Student: The target is a bacterial MmcQ/YjbR family DNA-binding protein: MTINELRILCLSLPGTHEKLTWGDGEHDGDVTFRVKDRIYLITGPDGGRASIRTSIDQQAELMDAFPDAFSSAPYVGRFGWVSVKLDLLDPELIRGVIEGAWRRTAPKAIVAEFDAARR

The starting design is a 66-residue minibinder: MTLLEELKELAKEYAKENTDPNDVVADALISAYEDSDDKEEVIEFAKSLSTDEVLELAEEAVKANQ

Predicted starting complex, target first:
């Protein structure tokens, strides 16, 4: 999956917006994808990896099944975030992980409306 | 205010919409990181938290909204 495909996917999810945040003058900031201003996906400027919110159980499953592609995310990995190499996996698997992050982060009413529309 | 006290206050806000302790604490840490003038201090503090401390912090925040 490319970074542009990732952006298109995130922005297609209800309530998602992107925000560049926490540059420090020596490093470019990260692009974050948020719903109700809560972050569920973080990209670095290199574009090859993303940090994605999962559950502790999902993180363990992904890292066990695809150890070359998933690792514990920097900073927040102990709370169930994964780091993923975007070009090593089936795009449909990555789409599922990203939608899951949004679903976990978004208000329940927004998720319910999204689910109803998909039927 | 100490980082711990700030984290507790941020966790109360995030616990209004989520009861998963890992999500509550992660959201609070991310918010503290965004707001901090000393990003490395927040990272080192987050690394110092034990699993039990994370759970207590999140459970207290959820109870505060009950």
């Amino acid at each position: 999956m490319t970074i542009n495909e990732l952006r298109i996917l995130c922005l297609s999810l209800p309530g998602t917006h992107e925000k560049l945040t926490w540059g420090d003058g020596e490093h470019d900031g990260d692009v974050t994808f948020r719903v109700k201003d809560r972050i569920y996906l973080i990209t670095g400027p290199d574009g090859g990896r993303a940090s994605i919110r999962t559950s502790i159980d999902q993180q363990a499953e992904l890292m066990d099944a695809f150890p070359d592609a998933f690792s514990s995310a920097p900073y927040v990995g102990r709370f169930g975030w994964v780091s993923v190499k975007l070009d090593l996996l089936d795009p449909e698997l990555i789409r599922g992980v990203i939608e899951g992050a949004w679903r976990r982060t978004a208000p329940k009413a927004i998720v319910a409306e999204f689910d109803a529309a998909r039927r | 205010m100490t980082l711990l006290e700030e984290l507790k206050e941020l966790a109360k806000e995030y616990a209004k919409e989520n009861t998963d302790p890992n999500d509550v604490v992660a959201d609070a840490l991310i918010s503290a990181y965004e707001d901090s003038d000393d990003k490395e201090e927040v990272i080192e503090f987050a690394k110092s938290l034990s699993t039990d401390e994370v759970l207590e912090l999140a459970e207290e925040a959820v109870k505060a909204n009950q």

How does it sit?

Tutor: All structures and binding effects here are computed, not measured. The binder's second helix lays Val25, Ala26, Leu29, Ile30 and Tyr33 across a hydrophobic patch formed by the target's Trp22, Ile39, Tyr75, Val76, Phe79 and Trp81. Around it, the binder's Glu17, Asp20, Asp23, Asp27 and Glu34 form salt bridges with target arginines.

Student: How would you describe the impact of Tyr14Phe on binding?

Tutor: Strongly negative, most likely. Tyr14, in the first helix, rests against the target's Arg38. With phenylalanine, no reliable binding arrangement emerges. The lost hydroxyl may matter, though the contacts don't show how.

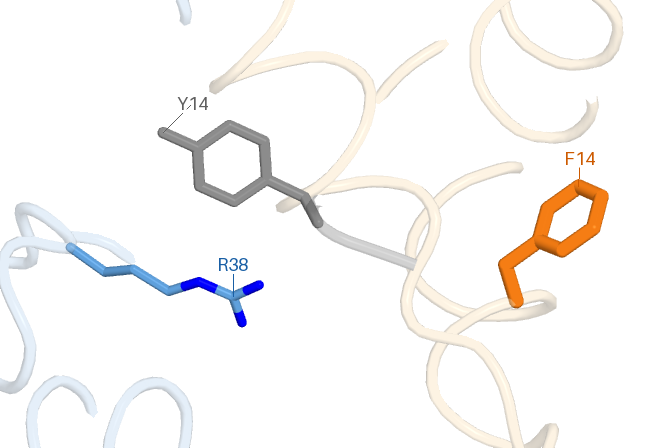
Tyr14Phe overlaid near the target's Arg38, with the old side chain gray, the new one orange and target residues blue. These views use one predicted model apiece and draw its polar contacts as dashes; only those that persist from model to model count as bonds in the text.

Student: Up, down or flat: what does Asp23Asn do?

Tutor: Down, in the prediction. Asp23, early in the second helix, forms a salt bridge with the target's Arg104. Asparagine keeps the shape without the charge, and the binder's placement becomes uncertain.

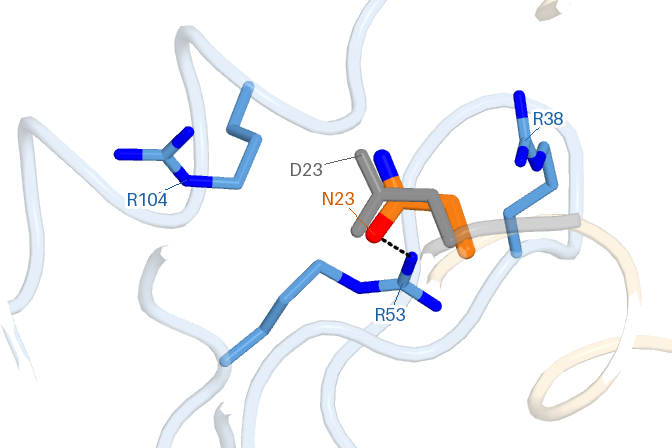
Asp23Asn with the target's Arg38, Arg53 and Arg104.

Student: Does Asp23Met do anything to binding?

Tutor: Yes, it is predicted to weaken it greatly, again leaving no dependable complex. Neither replacement can form the salt bridge to the target's Arg104, which suggests that the negative charge matters here.

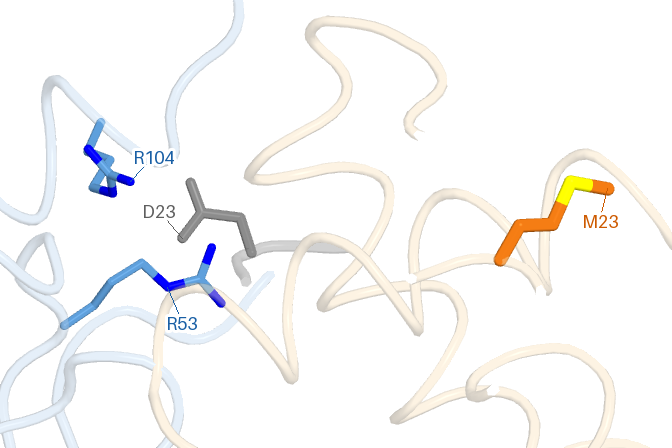
Asp23Met overlaid near the target's Arg53 and Arg104.

Student: How does Glu17Arg rank against the best design so far?

Tutor: Far below it in predicted binding, with no trustworthy docking. Glu17, in the first helix, pairs with the target's Arg38, so reversing its charge probably turns attraction into repulsion.

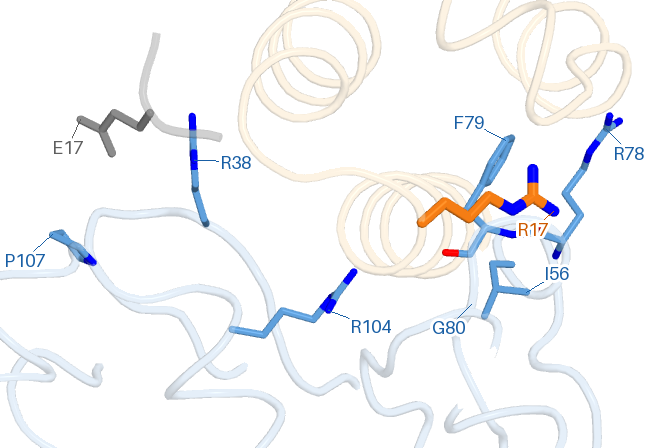
Glu17Arg overlaid near target residues including Arg38, Arg104 and Pro107.

Student: What is the impact of Ala26Ser?

Tutor: Positive, most likely. Ala26 touches the target's Phe79, while serine touches both Phe79 and Val76. Staying small while adding a hydroxyl may suit this partly polar spot. The replacement is carried forward.

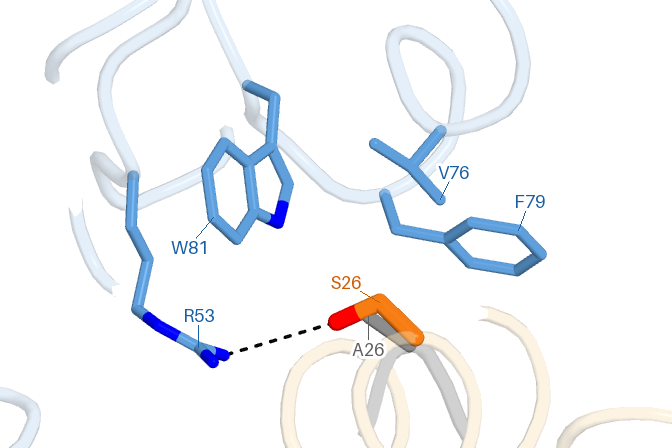
Ala26Ser with the target's Arg53, Val76, Phe79 and Trp81.

Student: Up, down or flat for Glu17Arg/Ser50Glu?

Tutor: Sharply down, as modelled. Glu17 now lies against the target's Pro107, whereas Arg17 crowds the like-charged Arg38. Position 50 loses its faint contact with the target's Arg78. The binder shifts, breaking Asp27's salt bridge to Arg38 and Glu34's bonds to Lys19 and Thr21. Repulsion is a plausible cause, but Ser50Glu's share is unknown.

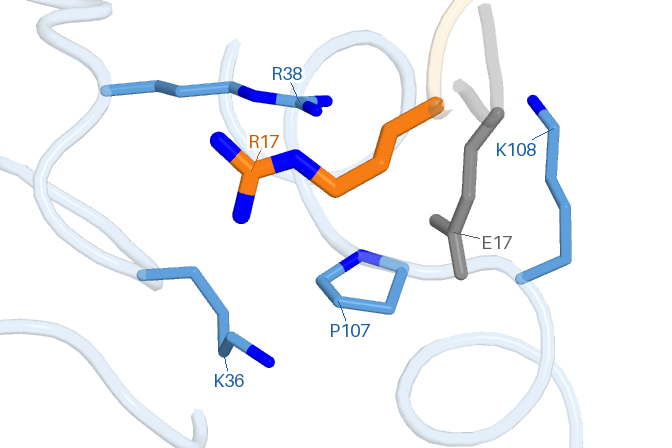
Glu17Arg with the target's Lys36, Arg38, Pro107 and Lys108.

Student: Does Thr19Asp change binding at all?

Tutor: Yes, it is expected to weaken it severely, and no convincing complex forms. Thr19 sits in the loop before the second helix without a lasting target contact, so the contacts offer no explanation.

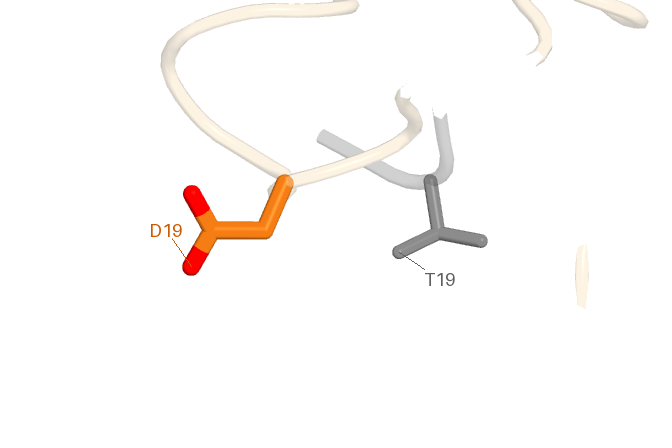
Thr19Asp overlaid, with no target residue close enough to draw.

Student: Where does Ile30Leu rank?

Tutor: Above the best design so far in predicted binding, so it is kept. In the middle of the second helix, Ile30 meets the target's Trp22, Val76 and Trp81. Leucine gives up Trp22 but adds Ile39 and Tyr75. Branching farther from the backbone seems to fit this hollow better.

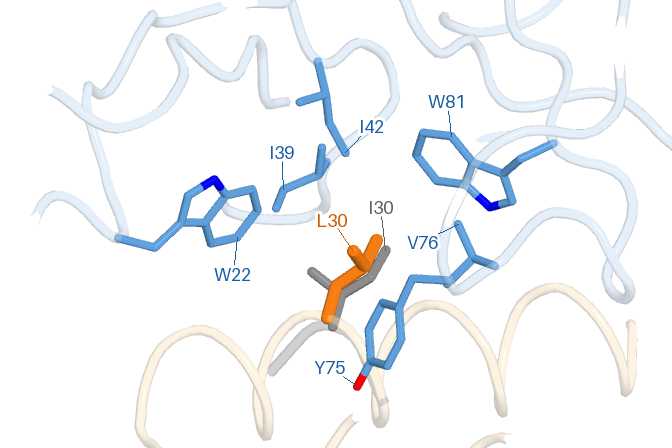
Ile30Leu with the target's Trp22, Ile39, Ile42, Tyr75, Val76 and Trp81.

Student: With Leu30 in place, how would you describe Thr19Asp?

Tutor: Very negative, most likely. Thr19 still has no stable partner on the target, yet aspartate again leaves the docking unresolved. An effect on the loop's shape is possible, but only a guess.

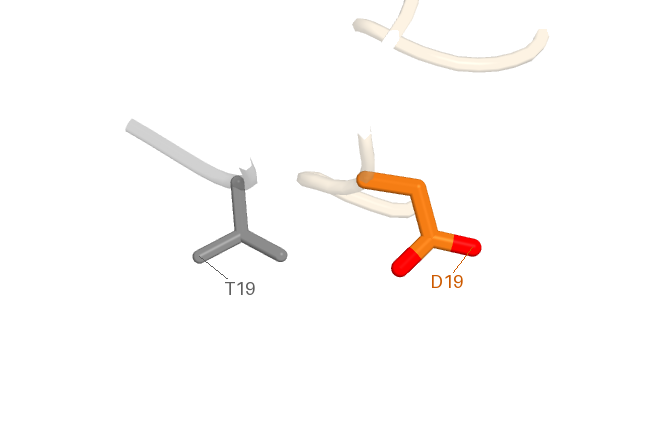
Thr19Asp overlaid, with no target residue within drawing range.

Student: Up, down or flat for Thr19Asp/Glu59Lys?

Tutor: Far down, by prediction, with no credible placement. Neither Thr19 nor Glu59, in the fourth helix, holds the target. Thr19Asp does comparable harm alone, so this says little about Lys59.

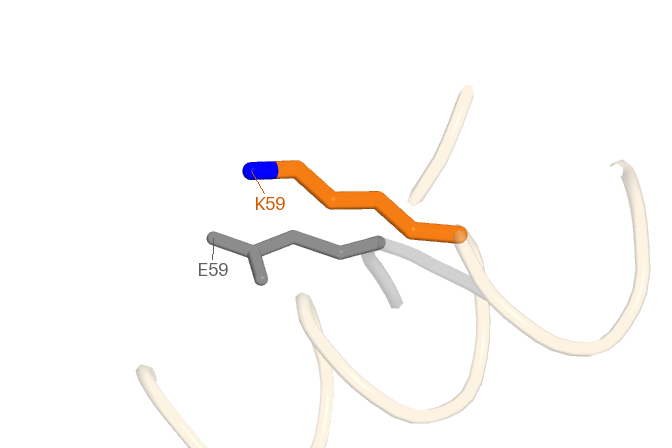
Glu59Lys overlaid, with no target residue near enough to show.

Student: Does Leu30Pro/Glu34Leu affect binding?

Tutor: Yes, computed binding weakens drastically, and no clear arrangement remains. Leu30 fills the hydrophobic hollow, while Glu34 bonds with the target's Lys19, Thr21 and Arg34. Proline tends to break helices and leucine cannot make those polar bonds, so either could be responsible.

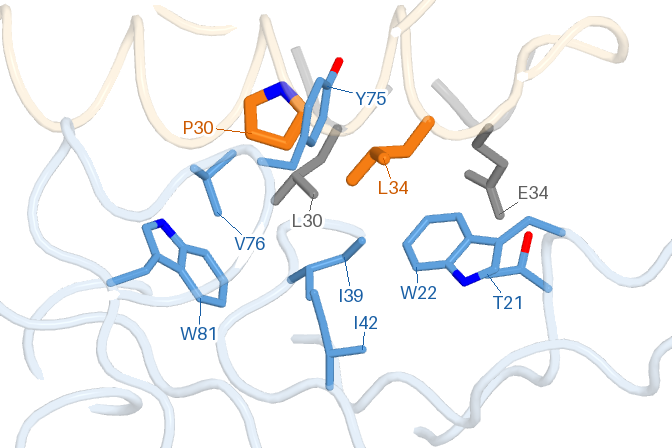
Leu30Pro/Glu34Leu overlaid near target residues including Thr21, Trp22, Ile39 and Trp81.

Student: How does Glu17Asp rank?

Tutor: About level with the best design so far in predicted binding, and it isn't kept. At this stage neither acid makes a persistent target contact, which may explain why length matters little.

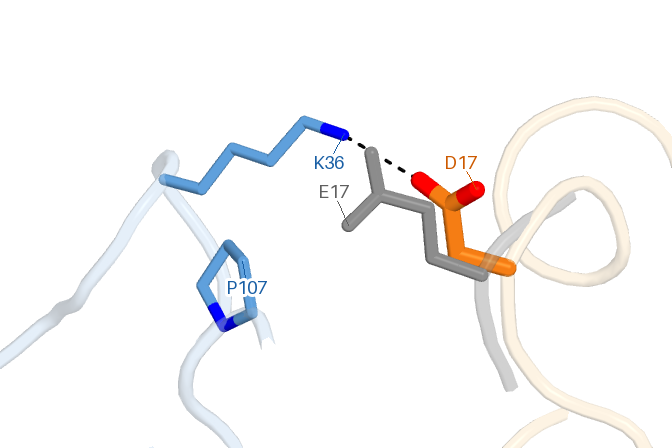
Glu17Asp with the target's Lys36 and Pro107.

Student: What is the impact of Leu29Val/Lys39Met?

Tutor: Strongly negative, most likely. Leu29 lies against the target's Tyr75 and Phe79, with a backbone hydrogen bond to Tyr75; valine retains only Phe79. Met39, in the third helix, settles against the target's Trp22, which lysine only grazes. Leu30 trades Tyr75 for Trp22, and Glu34 loses its hydrogen bond to Thr21 and its contact with Trp22. The second helix seems to be reseated, though neither replacement can be singled out.

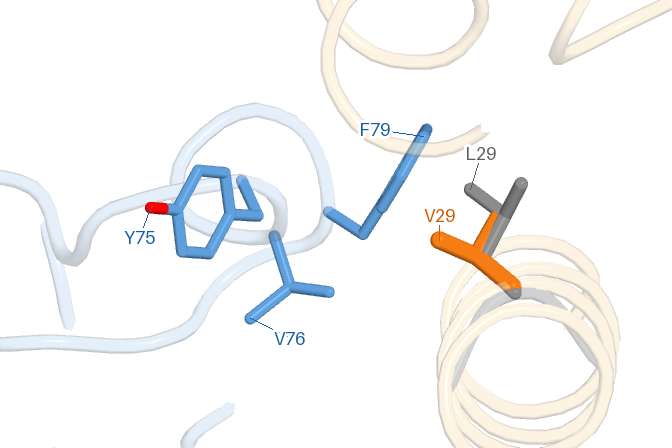
Leu29Val with the target's Tyr75, Val76 and Phe79.

Student: Up, down or flat for Leu49Pro/Thr51Val?

Tutor: Up by a wide margin, as modelled, and both are carried forward. At the start of the fourth helix, position 49 loses its backbone hydrogen bond to the target's Arg78. Thr51 only brushes Arg78, whereas Val51 rests on Phe79, which the binder's Val54 leaves. The binder's Asp52 gains a salt bridge to Arg78, and its Asn18 a hydrogen bond to Arg38. Proline may reshape the helix start while valine adds hydrophobic contact, but their contributions can't be separated.

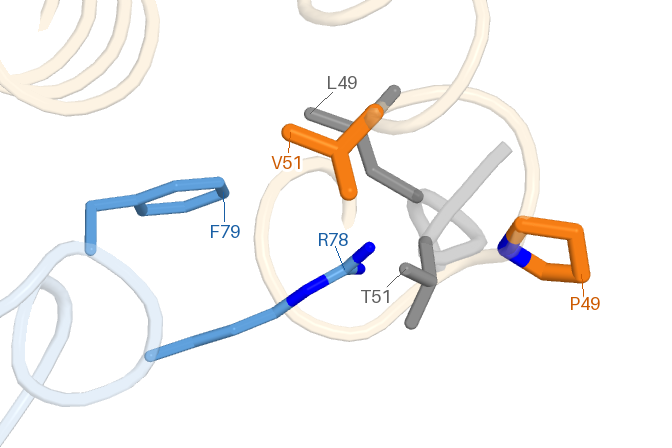
Leu49Pro/Thr51Val with the target's Arg78 and Phe79, the old binder overlaid on the new position.

Student: Does Asp52Gln do anything to binding?

Tutor: Not really, it is predicted to be neutral, and Asp52 stays. The salt bridge to the target's Arg78 becomes a hydrogen bond, so a polar partner appears to suffice.

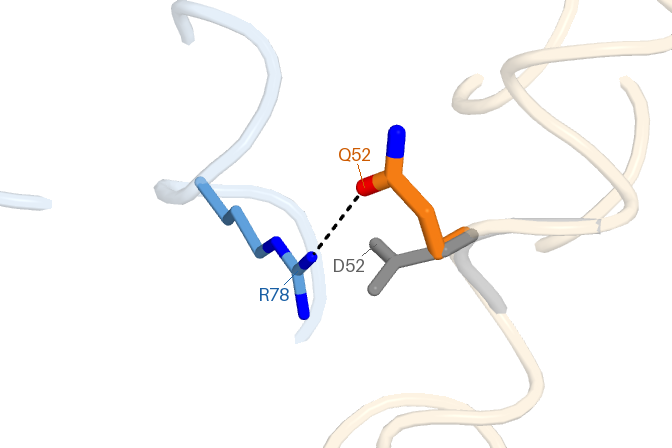
Asp52Gln with the target's Arg78.

Student: Where does Val25Tyr rank?

Tutor: Far below the best design so far in predicted binding. Both side chains touch the target's Phe79, but with tyrosine, Ser26 loses its hydrogen bond to Arg53 and its contact with Val76, and Leu29 loses its backbone bond to Tyr75. The bulky ring probably pushes the helix out of position.

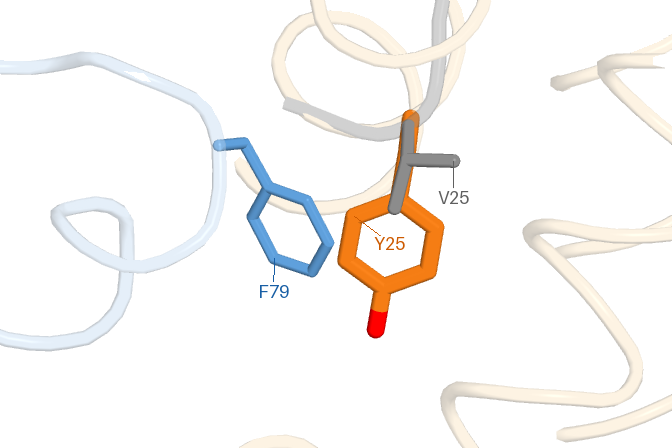
Val25Tyr with the target's Phe79.

Student: How would you describe Leu30Ala?

Tutor: Very negative, most likely. Leucine reaches the target's Ile39, Tyr75, Val76 and Trp81, while alanine scarcely reaches Ile39. Leu29 also lets go of Tyr75, and Asp23 no longer lies snugly against Arg104. Emptying the hollow seems to loosen the whole helix.

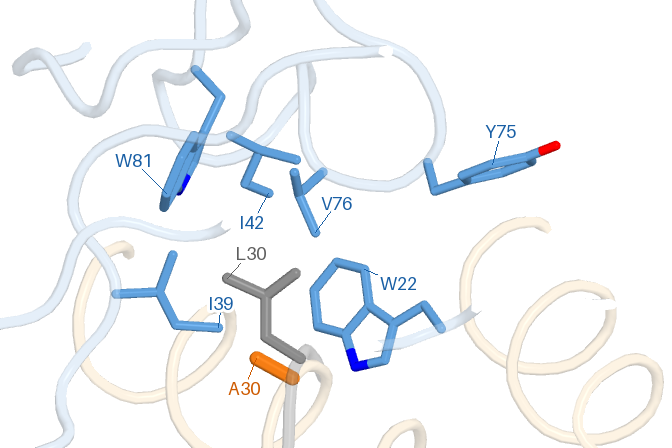
Leu30Ala with target residues including Ile39, Tyr75, Val76 and Trp81.

Student: Up, down or flat for Ser26Ala?

Tutor: Flat, in the prediction, and serine stays. Ser26 now hydrogen-bonds to the target's Arg53 and Trp81. Alanine keeps only the Val76 contact, and Asp23 loses its close packing with Arg104. The contacts don't explain why this costs so little, but serine's earlier advantage apparently depends on the surrounding design.

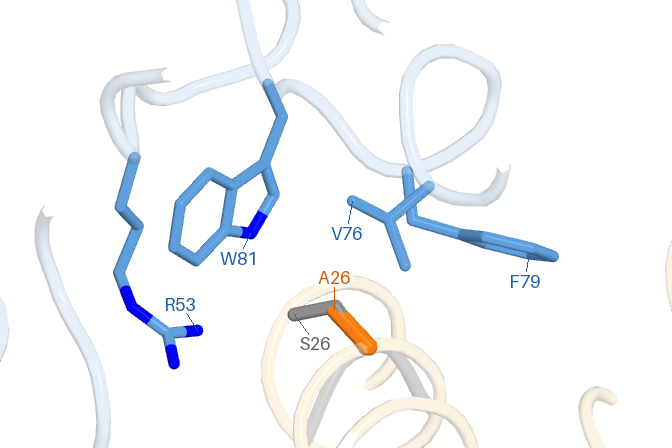
Ser26Ala with the target's Arg53, Val76, Phe79 and Trp81.

Student: Which design is best overall?

Tutor: The one carrying Ala26Ser/Ile30Leu/Leu49Pro/Thr51Val, predicted to bind far better than the start, with a confidently modelled interface: MTLLEELKELAKEYAKENTDPNDVVSDALLSAYEDSDDKEEVIEFAKSPSVDEVLELAEEAVKANQ

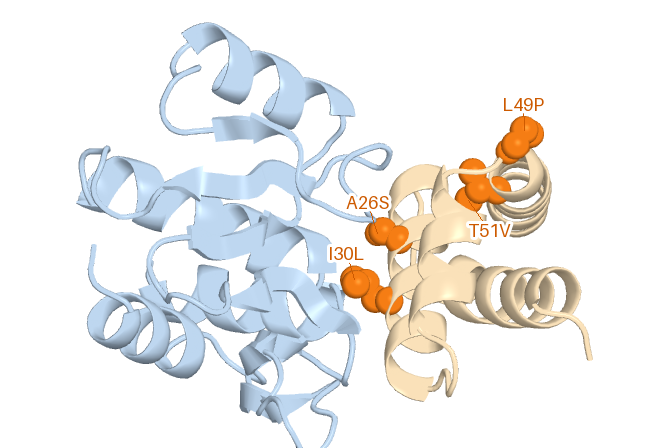
The final complex, with the target pale blue, the binder pale orange and side chains that differ from the start as orange spheres.

Student: What does this target want from a binder?

Tutor: The predictions favor a helix fitted closely to its hydrophobic patch. On the binder, that means leucine at 30 to fill the hollow, compact valine at 25, and small serine or alanine at 26. Leu29 and Tyr33 cover the target's Tyr75, while Pro49 and Val51 are favored as a pair near Arg78 and Phe79.

Around the patch, they favor acids facing positive charges: the binder's Asp20 and Asp23 at the target's Arg104, Asp23 and Asp27 at Arg53, Asp27 at Arg38, and Glu34 at Lys19 and Arg34. Of these, only Asp23 is tested alone. Binder position 52 accepts aspartate or glutamine, and 17 either acid.

They argue against arginine at binder position 17, removing the charge at 23, a bulky ring at 25 and alanine at 30, as well as the pairs Leu29Val/Lys39Met and Leu30Pro/Glu34Leu. They also favor keeping Tyr14 and Thr19, for reasons the contacts leave open.